Engineer: The target is a WYL domain-containing protein from the Terrabacteria group.

Target sequence: MSDPKVELARQVFKALWEAGPQGLDRDALAHALGVGDREMREAVELCAKLSARPSVAGAKPEVVGFDPMTRRYHIANSPEQADRIMAYALSYIRSSLERVLAYREARTLRWGDSEMPQTIQQALFEAENSMRRWR

Starting minibinder: NAKESLKEYKEFKKTPEFKKFKKALKKIIKKLKKKNGTVSLAEVLFSFYQQTKFGPPPSPKMASLLFNIAFDLLYLYDV

Predicted starting complex, target first:
């Protein structure tokens, strides 16, 4: 509870709450927090994780994130907005998996597969299967 | 500034007012859950301000501290 990152997450929620349905663009949210873009995005991620899984049974969860249609951050006001926030976040997951698989290909071409840690090999296998299934 | 806000919140947690507000907010959360089955941050804060509307309105600083307590009670275990 004494974590500065948690305080920034509270400030994200508070700023978006006060802004209402219109939300805040990246510059406005970063300004409200008094931090740069990277710290703001990390604070939004923590806020999203905390508000999606309340600690109190029965507390209403929230979907907090970026809506590419409005180009703003929101506490989602509708299932359609929540879906756009989720789809945008998923696009980053896909891009990250594509990059990791490119890393594996480069590693194999440059040094072969010998001595690759088993945990990395298993994670790469799961990443490749996820990419195929998500098509 | 998040560091200054956190310091103010830590100092506030040491006061009798913190314990009083935390207890009041916990009772509101319990009442709303019993009545509606669910509870939102908006409902908690609205209910709290309705109970205190005949006293002086809270300062912006006090409103921010109340928000932090309500947020922590709903989304974090440890307050």
């Amino acid at each position: 509870m004494s974590d500065p990152k948690v305080e920034l997450a509270r400030q994200v929620f508070k700023a978006l709450w006060e802004a209402g349905p219109q939300g805040l663009d990246r510059d406005a949210l970063a300004h409200a927090l008094g931090v740069g873009d990277r710290e703001m995005r990390e604070a939004v991620e923590l806020c999203a994780k905390l508000s999606a899984r309340p600690s109190v049974a029965g507390a209403k969860p929230e979907v907090v994130g970026f809506d590419p249609m409005t180009r703003r951050y929101h506490i989602a006001n509708s299932p359609e907005q929540a879906d756009r926030i989720m789809a945008y976040a998923l696009s980053y997951i896909r891009s990250s998996l594509e990059r990791v698989l490119a890393y594996r290909e480069a590693r194999t071409l440059r040094w072969g597969d010998s001595e690759m840690p088993q945990t990395i090999q298993q994670a790469l296998f799961e990443a490749e299967n996820s990419m195929r299934r998500w098509r | 500034n998040a560091k200054e806000s956190l310091k103010e919140y830590k100092e506030f947690k040491k006061t009798p007012e913190f314990k009083k507000f935390k207890k009041a907010l916990k009772k509101i959360i319990k009442k709303l859950k019993k009545k509606n089955g669910t509870v939102s941050l908006a409902e908690v804060l609205f209910s709290f301000y309705q109970q205190t509307k005949f006293g002086p309105p809270p300062s912006p600083k006090m409103a921010s501290l109340l928000f932090n307590i309500a947020f922590d009670l709903l989304y974090l275990y440890d307050v």

Analyst: All structures and binding effects discussed here are computed, and only experiments could confirm them.

Engineer: What does the binder mutation D72E do in the first round?

Analyst: It is predicted to weaken binding, so the starting design remains the template. D72, in binder helix 4, forms a salt bridge with target R10. Glutamate keeps the charge but is longer, which may suit the site less well. The variant cannot be placed reliably on the target, so its contacts are unknown.

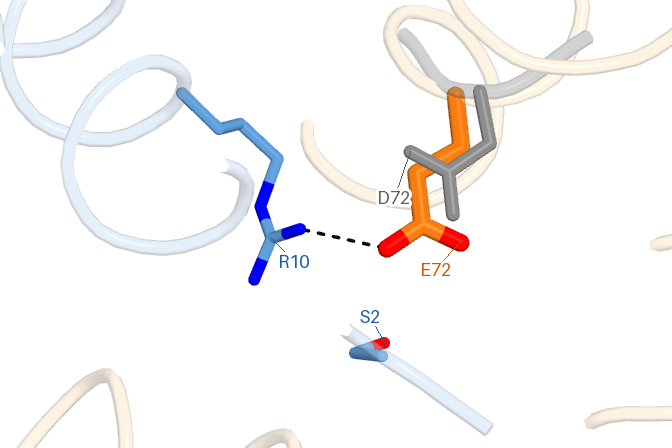
D72E near target S2 and R10, with the old side chain gray, the new one orange and target residues blue. Each close-up shows one of several predicted models, with close polar atoms joined by dashes; the text follows the consensus of the predictions, so the two can differ.

Engineer: And Y77G, in the loop after helix 4?

Analyst: Predicted binding is improved, and this becomes the template. Tyrosine only grazes target S55, and glycine grazes S55 and V56. The neighbors change more: binder L74 gains a backbone hydrogen bond to target V56 while losing one to S55, and binder Y75 trades its bond to target K60 for backbone bonds to S55. Glycine's flexibility may let this stretch settle against the target loop.

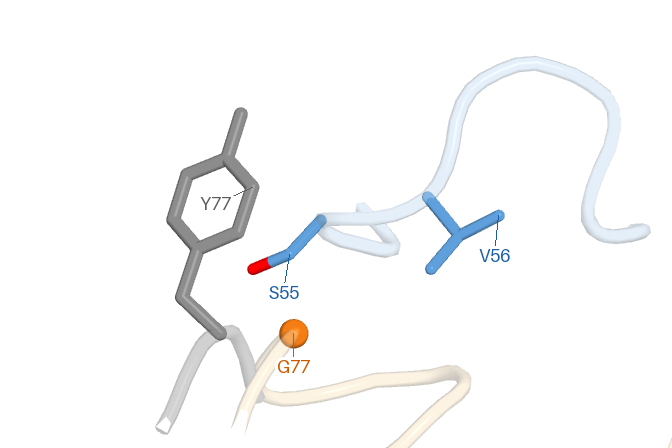
Y77G beside target S55 and V56.

Engineer: What about S5N in helix 1, V39I in a loop and F67L in helix 4 together?

Analyst: That variant is predicted to bind worse. In the template, S5 hydrogen-bonds to target Q11, V39 pairs its backbone with target G58 and K60, and F67 lies against target F13, K14 and W17. Leucine may cover that aromatic patch less well, but with no trustworthy placement of the variant, no single mutation can be blamed.

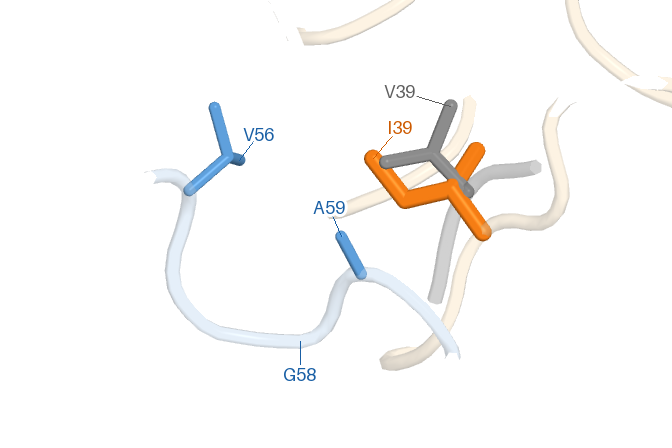
V39I with target V56, G58 and A59.

Engineer: How does Y75F in helix 4 fare with G77R?

Analyst: Predicted binding is about unchanged, and the template stays. Phenylalanine keeps tyrosine's contacts with target F13, L50, S51 and P54, while arginine only brushes target S55. The backbone bonds from binder position 75 to target S55 disappear, and binder L74 swaps a bond to target V56 for one to S55.

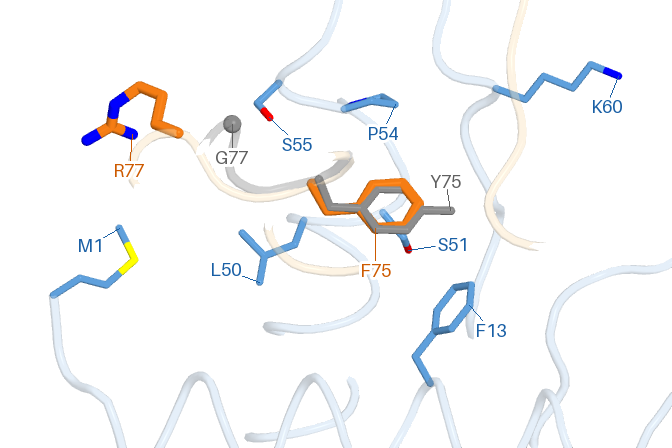
Y75F and G77R with target F13, L50, S51, P54 and S55.

Engineer: And Y75F alone?

Analyst: It is predicted to be harmless, with no gain, so it is not kept. The ring meets the same target residues and the backbone bonds to target S55 persist, though binder V39 loses touch with target A59. The hydroxyl appears dispensable.

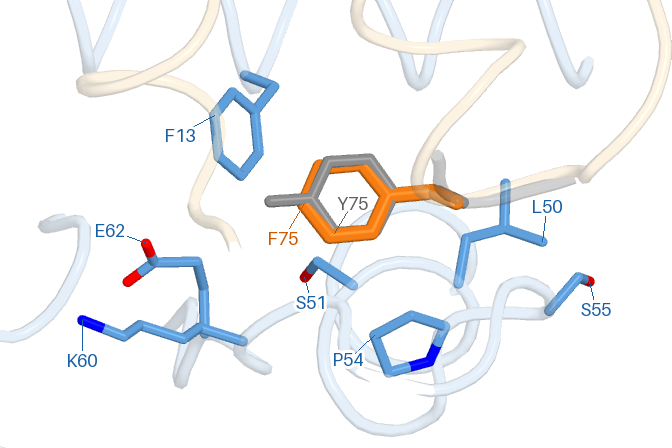
Y75F among target F13, L50, S51, P54 and S55.

Engineer: What if Y75F comes with N1S at the N-terminus and F71W in helix 4?

Analyst: The combination is predicted to bind far better and becomes the template. W71 keeps phenylalanine's contacts with target R10 and F13 and also reaches target L50, which binder F75 gives up. Position 1 hardly meets the target before or after. The larger indole plausibly fills this hydrophobic patch better, although F71W is not isolated and the gain belongs to the set.

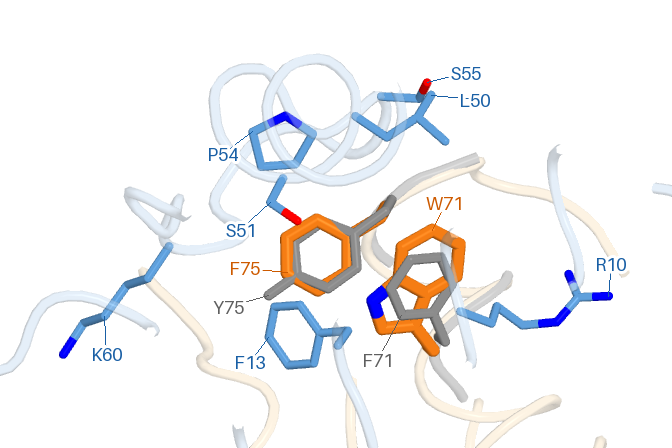
Y75F and F71W with target R10, F13, L50, S51 and P54.

Engineer: What happens with L41A in helix 3?

Analyst: Predicted binding is greatly reduced. Leucine rests against target F13 and W17, whereas alanine makes no lasting contact. A methyl group seems too short to reach those rings, and a new backbone bond from binder L74 to target S55 does not compensate.

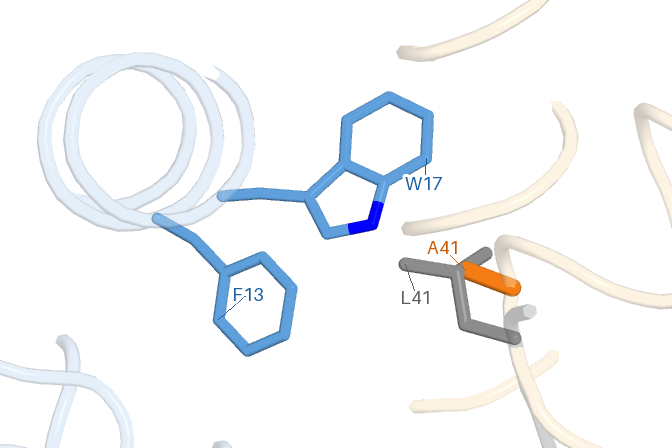
L41A facing target F13 and W17.

Engineer: And L74M in helix 4?

Analyst: It is predicted to be neutral, so leucine stays. L74 skims the target loop around P54 to A59, and methionine makes firmer contact with target A59 to no evident benefit. This position's hydrogen bonds come from its backbone, which may explain the tolerance.

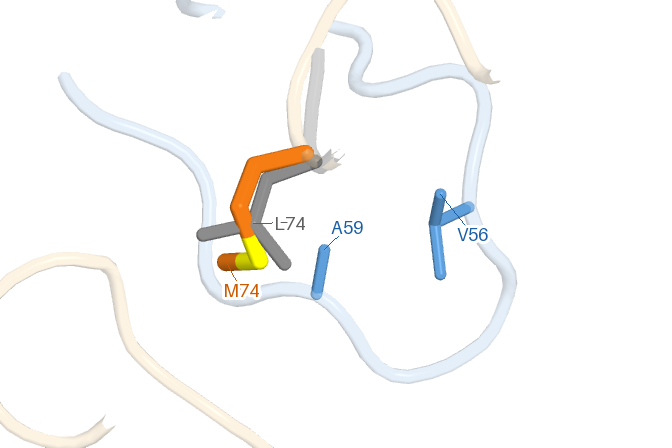
L74M near target V56 and A59.

Engineer: This round combines A42F in helix 3 with the loop mutations G37S and V79Y. How does it do?

Analyst: It is predicted to bind much worse. Position 42 touches target W17 as either residue, position 37 stays at the fringe of target G58, and Y79 adds contact with target M1. These contacts do not explain the loss. Phenylalanine might crowd the site, or serine might restrict a turn that needs glycine.

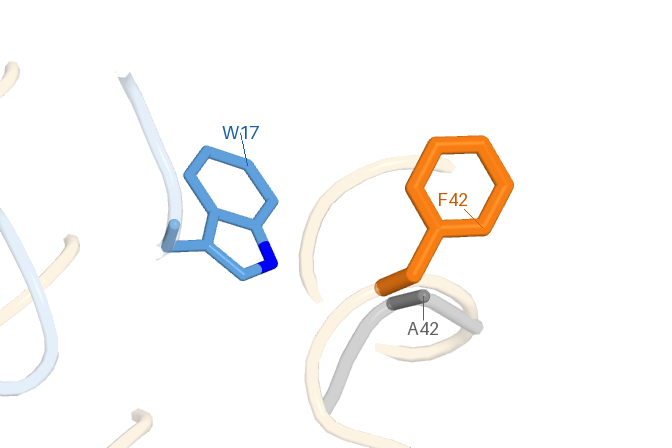
A42F beside target W17.

Engineer: What about K13R in helix 1 with L73R in helix 4?

Analyst: The pair is predicted to be harmful. Position 13 has no stable target contact either way, and position 73 only grazes target V56. Binder L74 gains a backbone bond to target S55, so the contacts offer no clear cause.

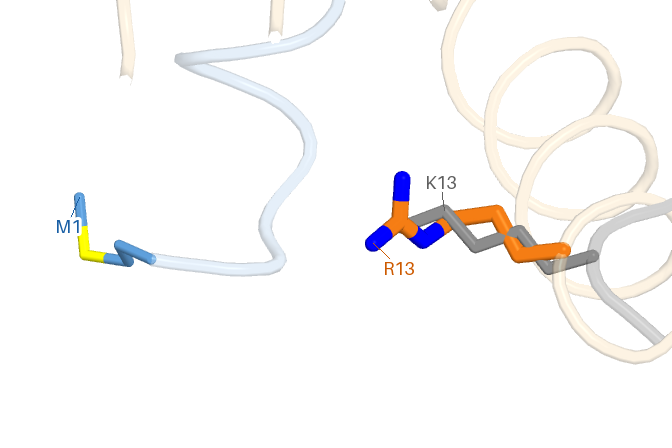
K13R with target M1.

Engineer: And L6I in helix 1 with F54K in a loop?

Analyst: They are predicted to strengthen binding, and both enter the template. Leucine lies along target S2, D3, P4 and E7, while isoleucine sits against E7 and Q11. Binder A2 shifts from target L8 to Q11 and L33, and binder S64 gains a backbone hydrogen bond to target K14. Helix 1 may be seated better, but K54 could contribute too, despite making no consistent target contact.

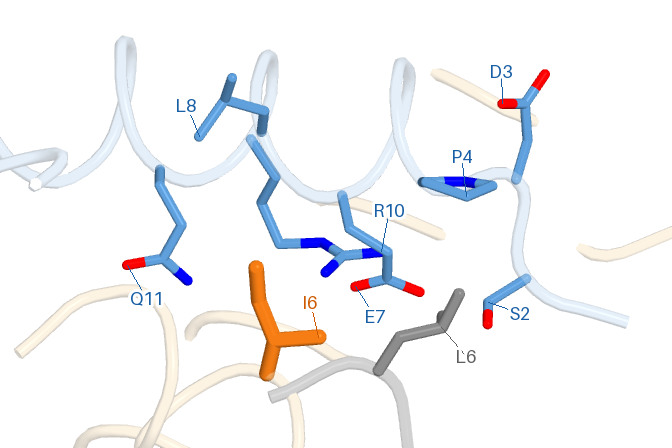
L6I with target S2, D3, P4, E7 and Q11.

Engineer: What does Y9K do, further along helix 1?

Analyst: It is predicted to weaken binding sharply. Tyrosine lies against target R10, and lysine replaces that contact with a positive charge close to the arginine, so repulsion is a likely cause. Binder A2 also slips from target Q11 and L33 to E7 and L8, and binder S64 loses its backbone bond to target K14.

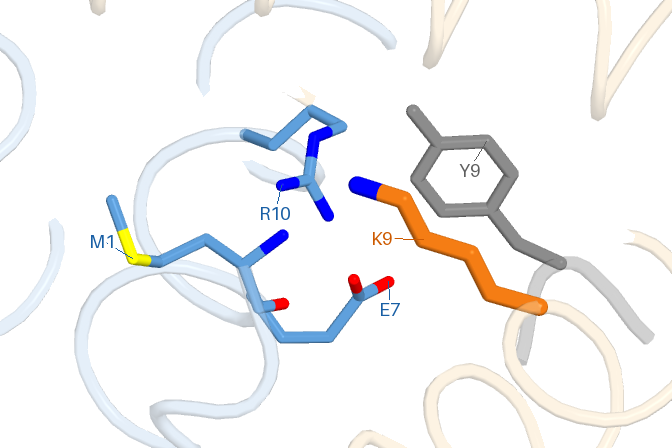
Y9K near target E7 and R10.

Engineer: How about I6D with D72E?

Analyst: Predicted binding is reduced. Aspartate loses isoleucine's contact with target Q11, and both new carboxylates sit near target E7, where they probably meet repulsion. E72 still forms the salt bridge with target R10, but binder W71 loses target L50 and binder S5 loses its bond to target Q11.

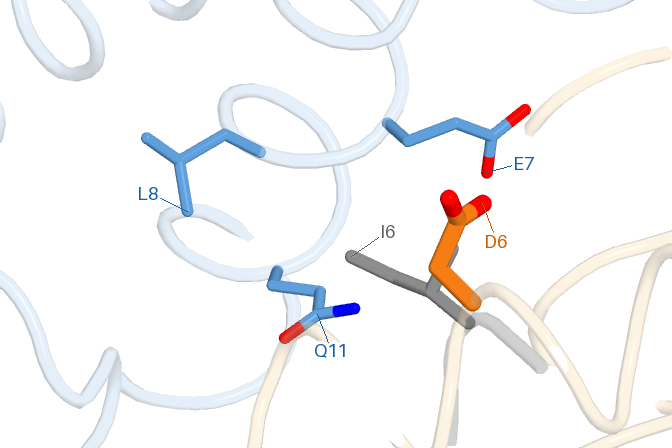
I6D with target E7, L8 and Q11.

Engineer: What comes of A42M, L74P and F75W together?

Analyst: They are predicted to be very harmful, and no dependable bound arrangement emerges. In the template, A42 touches target W17, L74 bonds to the backbone of target V56, and F75 fits against target F13, S51 and P54. Proline lacks an amide hydrogen and could distort the end of helix 4, while the larger side chains might crowd their sites. Their effects cannot be separated.

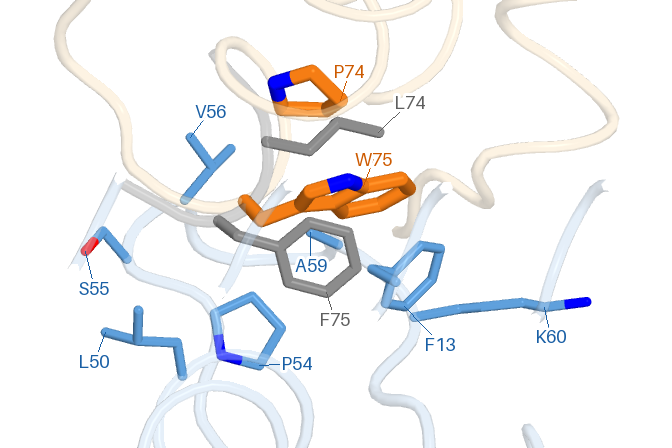
F75W and L74P laid onto the template's pose, with target F13, L50, P54, S55 and V56.

Engineer: And A2S in helix 1 with V39W and D72E?

Analyst: This variant is predicted to bind far worse. S2 adds hydrogen bonds to the backbone of target A32 and L33, and W39 keeps valine's backbone pairing while spreading over target V56 to A59. However, binder K33 loses its hold on target V56 and A57, perhaps displaced by the tryptophan. E72 again approaches target E7, and binder W71 loses target L50. The new contacts may cost more useful ones.

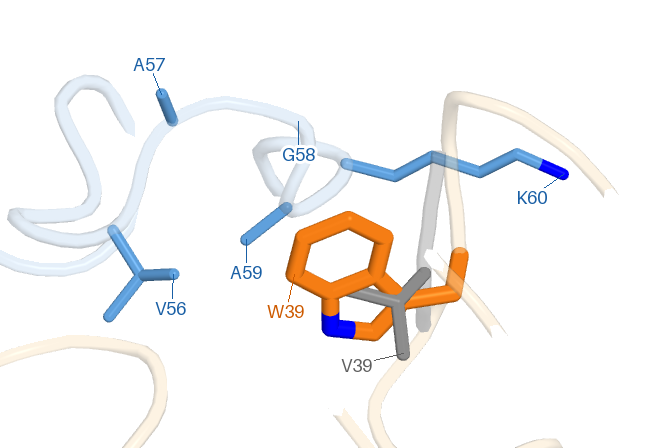
V39W along target V56, A57, G58, A59 and K60.

Engineer: What about S5P and K13T in helix 1, plus L45M in helix 3?

Analyst: The set is predicted to weaken binding. Proline removes serine's hydrogen bond to target Q11 and may disturb the helix. T13 gives up faint contacts with target S2 and E7, as M45 does with target W17. Binder A2 gains a backbone bond to target L33, apparently too little to make up the difference.

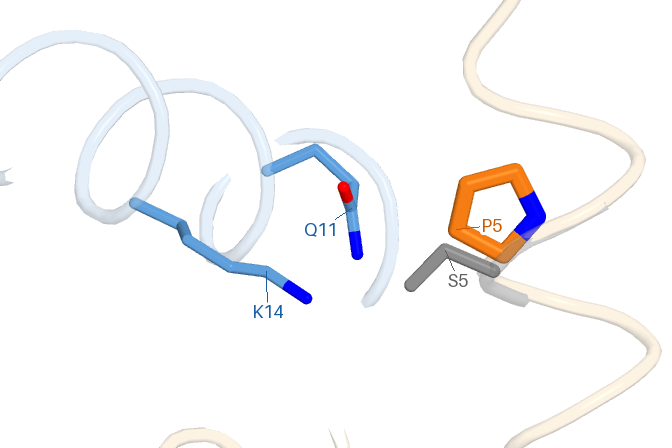
S5P near target Q11 and K14.

Engineer: How does N68Y in helix 4 fare?

Analyst: It is predicted to bind worse. Asparagine touches target R10 and hydrogen-bonds to target K14, while tyrosine touches both without that bond. Binder S64 also loses its backbone bond to target K14, binder S5 its bond to target Q11, and binder L76 its contact with target V6. A compact polar side chain seems better suited here.

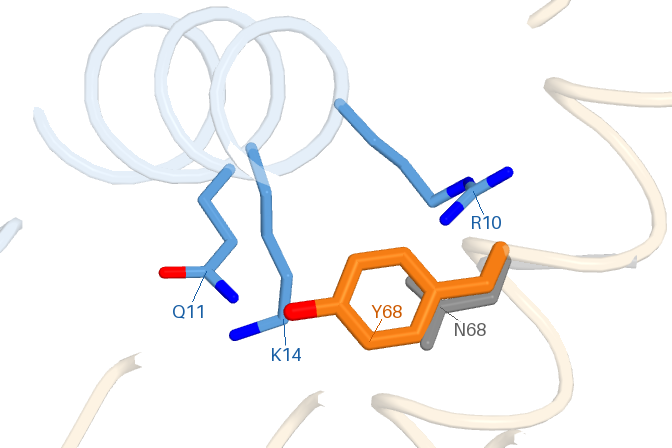
N68Y with target R10, Q11 and K14.

Engineer: And V39Y with F75L?

Analyst: Together they are predicted to be harmful. Y39 keeps the backbone pairing and hydrogen-bonds to the backbone of target A57, but binder K33 loses target V56 and A57, as it does alongside W39. L75 picks up target L50 and loses F13, while binder W71 loses L50. Either bulk at 39 or the missing ring at 75 could be responsible.

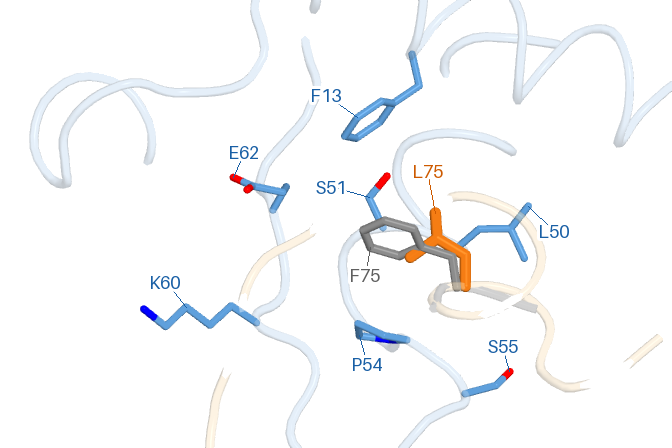
F75L among target F13, L50, S51, P54 and S55.

Engineer: What if N68Y is paired with I6N?

Analyst: Predicted binding is reduced relative to the template. N6 keeps contact with target E7 but loses Q11. Y68 touches target R10, Q11 and K14, yet again lacks the hydrogen bond to K14, and binder S64's backbone bond to that lysine goes too. Since N68Y alone is predicted to be harmful, the part played by I6N is unclear.

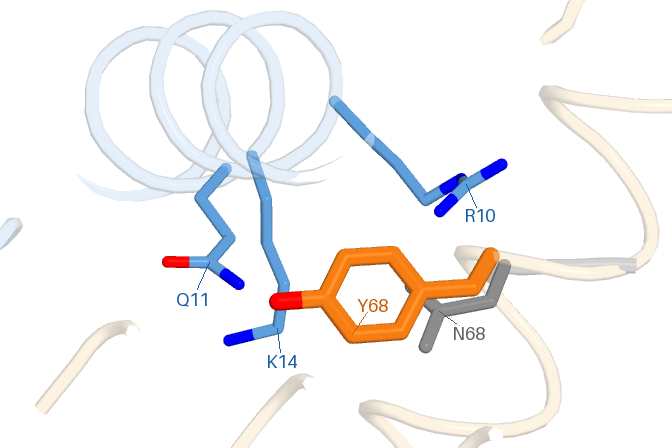
N68Y beside target R10, Q11 and K14.

Engineer: Which design is best overall?

Analyst: The template carrying N1S, L6I, F54K, F71W, Y75F and Y77G. It is predicted to bind far better than the start, with a confidently modelled interface.

Its sequence: SAKESIKEYKEFKKTPEFKKFKKALKKIIKKLKKKNGTVSLAEVLFSFYQQTKKGPPPSPKMASLLFNIAWDLLFLGDV

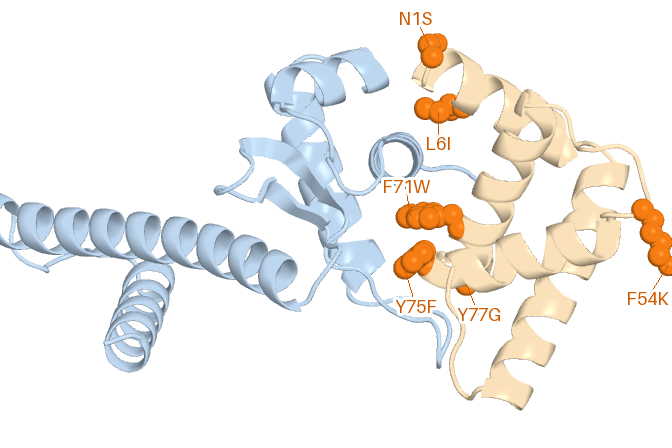
The final complex, with the target pale blue, the binder pale orange and side chains that differ from the start as orange spheres.

Engineer: So what does this target want from a binder?

Analyst: The predictions favor hydrophobic cover over target F13, W17 and L50. On the binder, that means leucine's reach at 41, a small residue at 42, and aromatic rings at 67, 71 and 75, with tryptophan at 71 and either phenylalanine or tyrosine at 75. The preferences at 42, 67 and 71, and the need for a ring at 75, rest on combined mutations and are less certain.

Around target R10 and K14, they favor binder Y9 against the arginine, a short aspartate at 72 for the salt bridge, and small hydrogen-bonding residues at 64 and 68. Binder S5 and I6 suit the surface by target E7 and Q11. The target loop from S55 to K60 is held largely through the backbone of binder 39 and 74 to 76, apparently helped by glycine at 77.

They argue against shrinking binder 41, positive charge at 9 and a bulky ring at 68. Carboxylates near target E7 also look unfavorable, as do, more tentatively, prolines in the contacting helices and large rings at 39 that may displace binder K33.